The starting design is a nanobody that sits against a helical face of the Holliday junction resolvase RusA-like endonuclease from Treponema, touching it with all three CDR loops and part of the framework.

Target sequence: MNYIFTLRGEVPAKKNNRQTLPNKKTIPSKNYQKWHEMALFSLIFQRKSQKLEKPLNQELHIEITLTHGDFRRRDGDNATSSILDTLMDSNIIEDDTWHFCRKITVENLYKKNEPSCTIRITDYK

Starting nanobody: DVQLQESGGGSVQAGGSLTLSCTASGLISSKYVLGWYRQAPGKERELIATILSESLTNYKDSVQGRFIITRDNTGDNTKSTVTLQMNRLKPEDTAVYYCNTLGGRNYPETWGQGTRVTVSS

Here is the predicted structure of the unmutated complex.
Amino acid sequence: MNYIFTLRGEVPAKKNNRQTLPNKKTIPSKNYQKWHEMALFSLIFQRKSQKLEKPLNQELHIEITLTHGDFRRRDGDNATSSILDTLMDSNIIEDDTWHFCRKITVENLYKKNEPSCTIRITDYK
Amino acid sequence: DVQLQESGGGSVQAGGSLTLSCTASGLISSKYVLGWYRQAPGKERELIATILSESLTNYKDSVQGRFIITRDNTGDNTKSTVTLQMNRLKPEDTAVYYCNTLGGRNYPETWGQGTRVTVSS
Repeated sequence: MNYIFTLRGEVPAKKNNRQTLPNKKTIPSKNYQKWHEMALFSLIFQRKSQKLEKPLNQELHIEITLTHGDFRRRDGDNATSSILDTLMDSNIIEDDTWHFCRKITVENLYKKNEPSCTIRITDYK
Repeated sequence: DVQLQESGGGSVQAGGSLTLSCTASGLISSKYVLGWYRQAPGKERELIATILSESLTNYKDSVQGRFIITRDNTGDNTKSTVTLQMNRLKPEDTAVYYCNTLGGRNYPETWGQGTRVTVSS
């Protein structure tokens, strides 16, 4: 199988954009929450348009191509958890544990002022 | 569980307008993506519009610019109303229109019963 999803904008790192509440608990930052809402909405539309009716529950290879719009320092894997969580939340994949996400490939590219993300999901073999 | 009820279907002449309404009741989060599908006679059901908020909407190309989806939620997350305003209707818009929760990890997909729209030439 082969599914392709696209997202506009820079993907924020979930861990590095947290805010601390008065009760000392942490939640994702407002920037991450806004991105997640927009990404979820887009991915659900794309999933339904490709007739992916149930989340993929087999062993997967997930290829993530991140295009950065600027040269700010980021850990190369910072956006991976953001993408995997949102794939689960949008019902594209059942689970992101190693039993299902057997291979995850991340490629970091640059295009000035045109950040984006492409996600390709194929069977793991 | 979430229950969906559509209303507002009927017959209209080409060029006319109709407004469909969908009431989603039960424990409804403002994070639910809600949408409209339609199924014309002899055709597959097709997704035509989705909404999360007034600033987050998508439309199928065939209805873009003619249909407007809107959403109103109660503050306690017990009710959502989704409206589809259909303008400049054409005979090819004739279909049964279904409201749908498009589903997320914690919210299973739910369908309404459908409301019939007939556009005559």

Numbering is sequential along each chain, not an antibody scheme. The nanobody's V33, L47, T50, L52, L56, N58 and L102 cover a hydrophobic patch formed by the target's F41, I44 and F45. Around it, the nanobody's K31, E44, R105 and E109 form salt bridges with the target's E37, K51, D89 and K48, respectively.

All structures here are computer models, and the effects on binding are predicted from them rather than measured. Each variant is built from and compared with the parent sequence, the best design so far. Every change is in the nanobody.

What happens when V33Q, N58W and G103V are combined?

Result: The variant scores far below the parent sequence. In the parent, V33 rests against the target's F41 and I44, N58 meets its F41 and F45, and the G103 backbone hydrogen-bonds to its R47. The variant has no reliable placement, so its contacts are unknown. Added polarity, added bulk or lost glycine flexibility could each contribute.

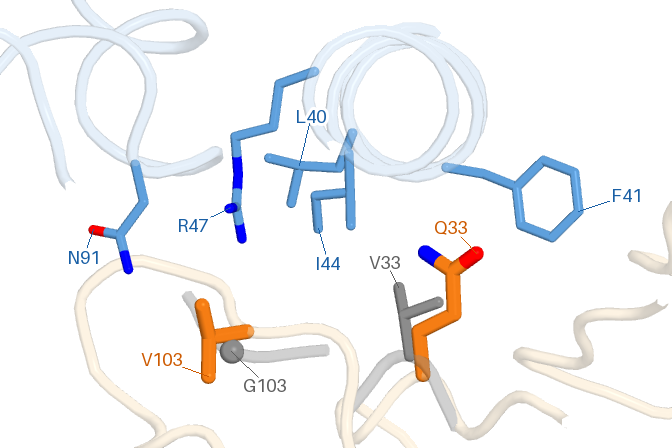
G103V and V33Q near the target's F41, I44 and R47, with old side chains gray, new ones orange and target residues blue. Throughout, dashed lines are the polar contacts of just the one model drawn; the text goes by what most predictions agree on, which may be fewer bonds.

How do V33M, T50F and R105Y fare together?

Result: The modelled interaction gets much weaker. V33 and T50 normally touch the hydrophobic patch, while R105 lies against the target's M88 and D89, holding D89 by a salt bridge and a backbone hydrogen bond. Tyrosine cannot supply that positive charge, but with several changes and an uncertain pose, no single cause can be assigned.

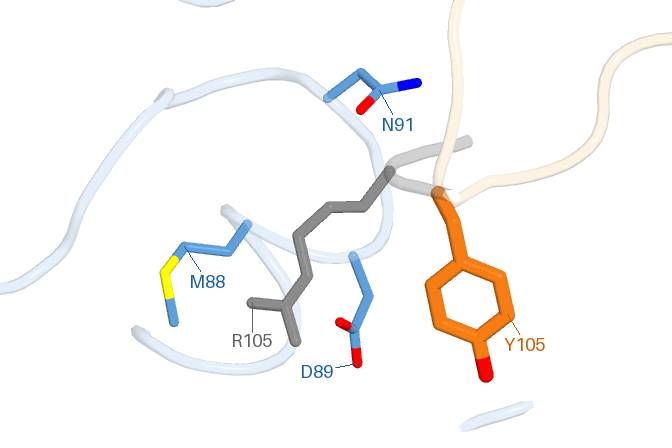
R105Y beside the target's M88, D89 and N91.

What does T50Y do alone?

Result: It scores far below the parent. The small T50 in CDR2 fits against the target's F41 and F45. Tyrosine may be too large for that space, although there is no dependable pose to confirm it.

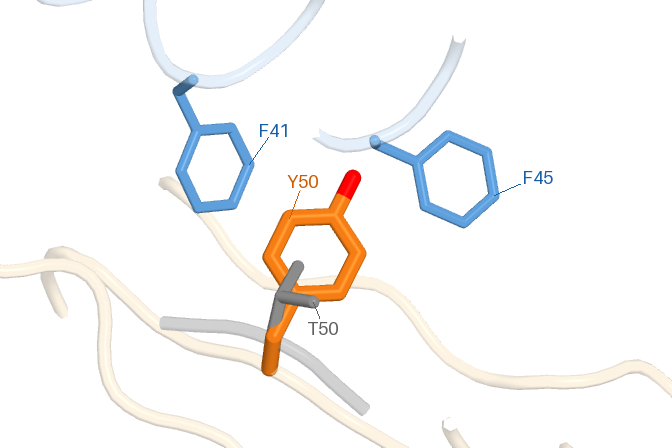
T50Y with the target's F41 and F45.

What is the effect of L56E?

Result: The modelled interaction weakens. L56 in CDR2 leans on the target's E37, M38 and F41. Where the glutamate ends up is unclear, but it plausibly gives up hydrophobic contact and brings a negative charge near the acidic E37.

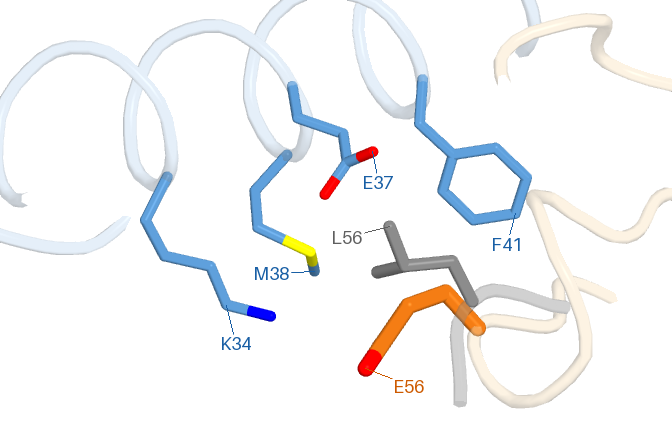
L56E near the target's K34, E37, M38 and F41.

How does CDR2 respond to T50D, L52W and T57L?

Result: This variant falls far below the parent. Beforehand, T50 contacts the target's F41 and F45, L52 contacts its E37 and F41, and T57 only grazes F41. No trustworthy arrangement emerges afterward. A charge against aromatic rings and an oversized tryptophan are both possible costs, but their effects cannot be separated.

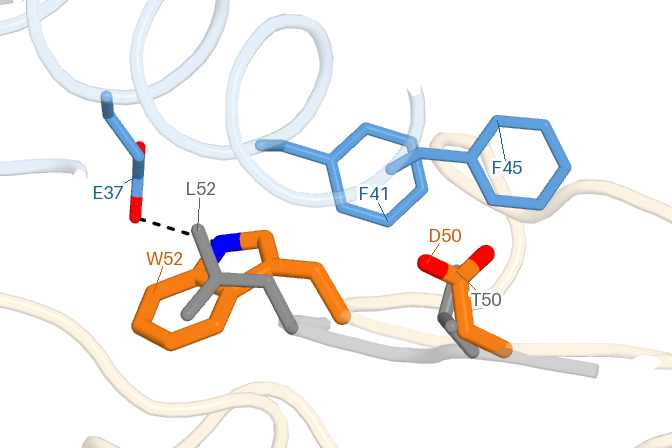
L52W and T50D beside the target's E37, F41 and F45.

What follows from T57E?

Result: The modelled interaction becomes much weaker. T57 hardly reaches the target's F41, and the variant cannot be placed with confidence, so the contacts do not explain this large loss.

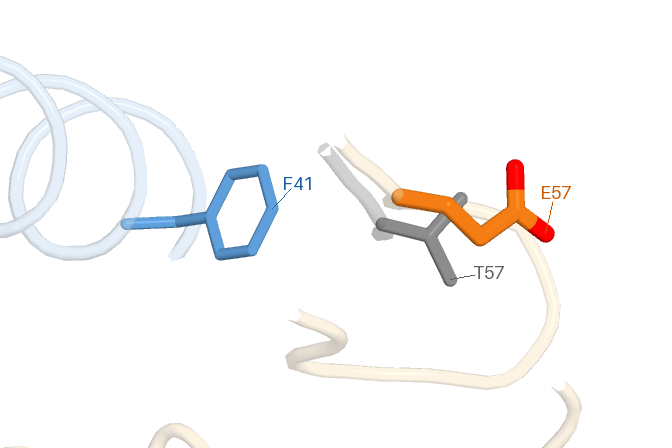
T57E near the target's F41.

What about T57A at the same position?

Result: It scores below the parent, and its pose is uncertain too. Since alanine adds neither charge nor bulk, threonine may help maintain the shape of CDR2, a role its faint contact with the target would not reveal.

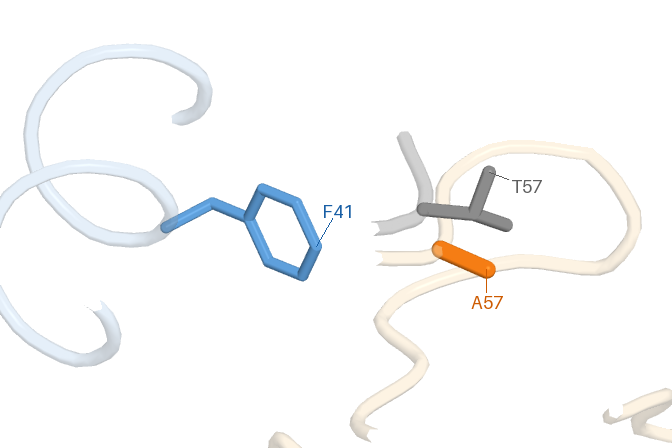
T57A near the target's F41.

Where does a variant with T50A, I51R and L102T land?

Result: It lands below the parent. There, T50 meets the target's F41 and F45, I51 brushes F41, and L102 in CDR3 lies along the target's I44 and K48 with a backbone hydrogen bond to its R47. Smaller side chains at 50 and 102 might reduce packing, and arginine might disturb CDR2, but no reliable pose distinguishes these possibilities.

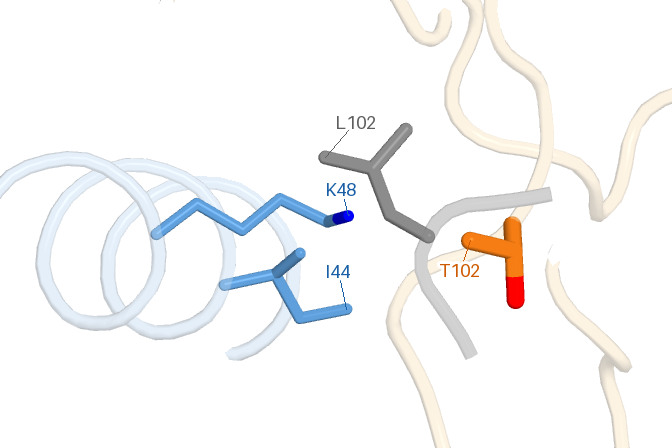
L102T with the target's I44 and K48.

What does K31R do in CDR1?

Result: The modelled interaction gets weaker. K31 forms a salt bridge with the target's E37. Arginine keeps the positive charge, but its contacts are unresolved and the loss remains unexplained.

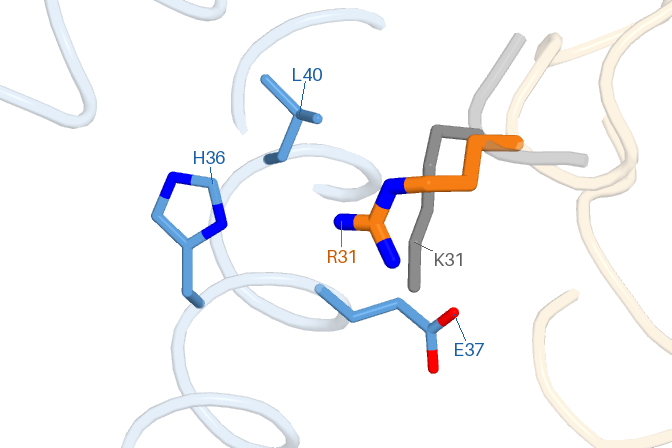
K31R near the target's H36, E37 and L40.

How does V33I compare with the parent?

Result: It scores above the parent and is carried forward. Like valine, I33 contacts the target's F41 and I44, and its extra carbon probably fills this hydrophobic space more fully. Elsewhere, the nanobody's R45 gains a backbone hydrogen bond to the target's K51, while the nanobody's L102 loses its bond to the target's R47.

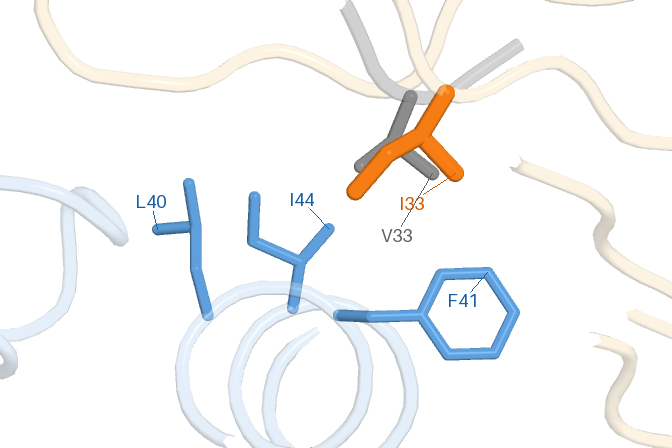
V33I beside the target's L40, F41 and I44.

What comes of adding Y32E, E54D and G104Y?

Result: The modelled interaction gets much stronger, and this variant becomes the parent sequence. Positions 32 and 54 make no lasting target contact before or after. In CDR3, the backbone hydrogen bond from G104 to the target's N91 gives way to Y104 packing against the target's I44 and S90, while neighbouring R105 loses contact with the target's M88. The ring's added coverage is a plausible source of the gain, but G104Y is not tested alone, and the other changes may act indirectly.

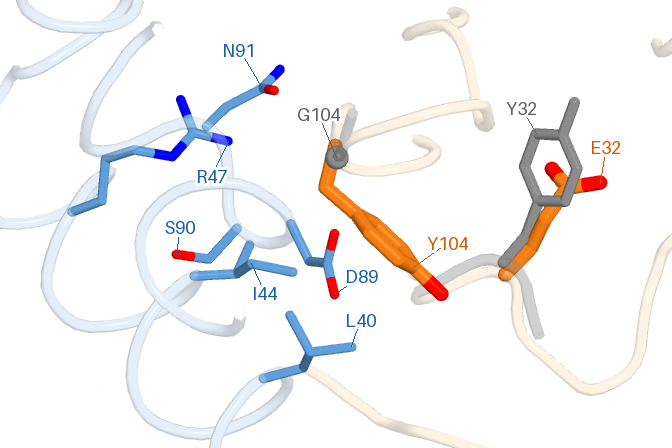
G104Y and Y32E, with target residues including I44, S90 and N91.

What does T50F do in this parent?

Result: The variant scores far below it. F50 still touches the target's F41 and F45, and the nanobody's L56 and Y104 pick up contacts with the target's E37 and L40, respectively. However, the nanobody's I33 loses the target's I44, and its R45 loses the hydrogen bond to the target's K51. The larger ring appears to shift the surrounding interface, consistent with the result for T50Y.

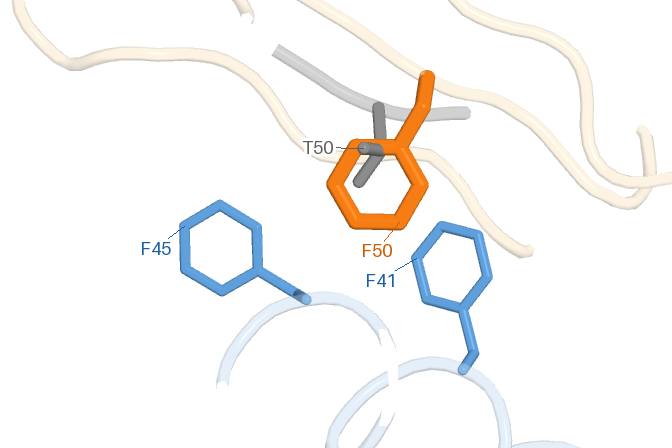
T50F against the target's F41 and F45.

How does L52P affect the interface?

Result: The modelled interaction is much weaker. L52 touches the target's E37 and F41, whereas proline keeps only F41. The nanobody's T50 and N58 both lose F41, although its Y104 gains the target's L40. Proline restricts the backbone and may reshape CDR2, which would explain why the losses spread along the loop.

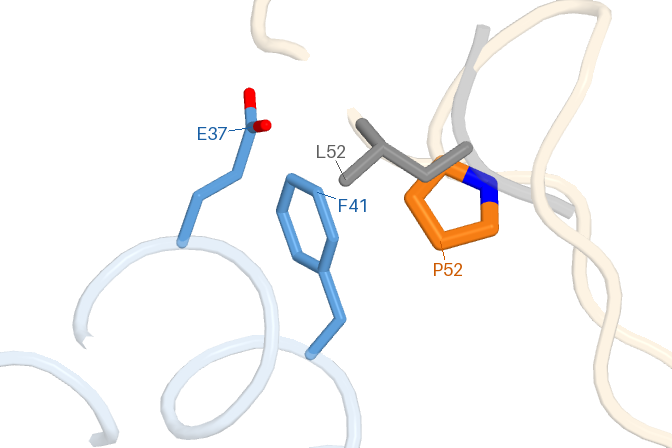
L52P with the target's E37 and F41.

What happens with N58L?

Result: The modelled interaction strengthens, and the change joins the parent sequence. L58 keeps asparagine's contacts with the target's F41 and F45 and adds its S42. The nanobody's L56 and Y104 also gain packing against the target's E37 and L40, respectively. Leucine probably suits this aromatic surface better than a polar amide does.

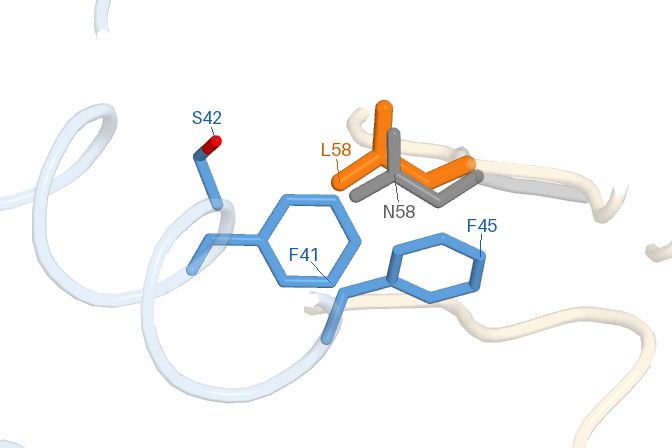
N58L beside the target's F41, S42 and F45.

How do T50Y, L102Y and Y104T perform together?

Result: The combination scores far below the parent. It replaces side chains across the patch: T50 on the target's F41 and F45, L102 on its I44 and K48, and Y104 on its L40, I44 and S90. The new contacts cannot be established. T50Y is costly alone in the starting design and may be here too, but each change's share is unknown.

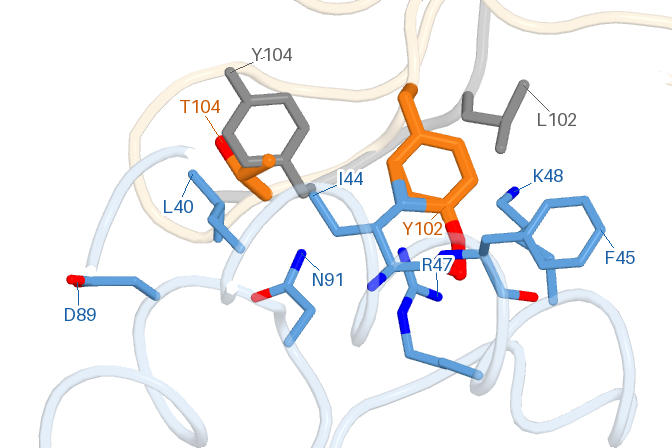
Y104T and L102Y near the target's L40, I44, R47 and K48.

The best design overall carries Y32E, V33I, E54D, N58L and G104Y. It scores far above the starting design, and its interface is predicted with confidence.

Final nanobody: DVQLQESGGGSVQAGGSLTLSCTASGLISSKEILGWYRQAPGKERELIATILSDSLTLYKDSVQGRFIITRDNTGDNTKSTVTLQMNRLKPEDTAVYYCNTLGYRNYPETWGQGTRVTVSS

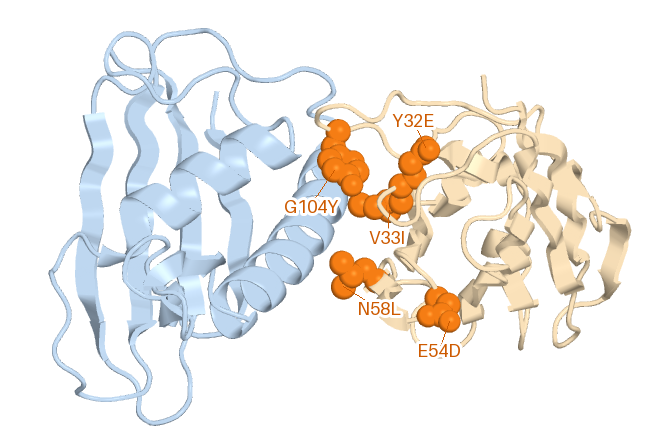
The whole final complex, with the target pale blue, the nanobody pale orange and side chains that differ from the start as orange spheres.

The predictions favor a binder that covers the target's F41, I44 and F45 with closely fitting, mostly hydrophobic side chains. On this nanobody, that means isoleucine at 33, leucines at 47, 52, 56, 58 and 102, and a small threonine at 50. The favored design also extends Y104 over the target's L40, I44 and S90. At the rim, the binder's R105 and E109 form salt bridges with the target's D89 and K48, while its R45, G103 and R105 make backbone hydrogen bonds to the target's K51, R47 and N91, respectively.

The predictions disfavor an aromatic ring at binder position 50, proline at 52 and glutamate at 56. They also favor keeping the binder's K31 and T57, even though the contacts do not explain why their replacements fare worse.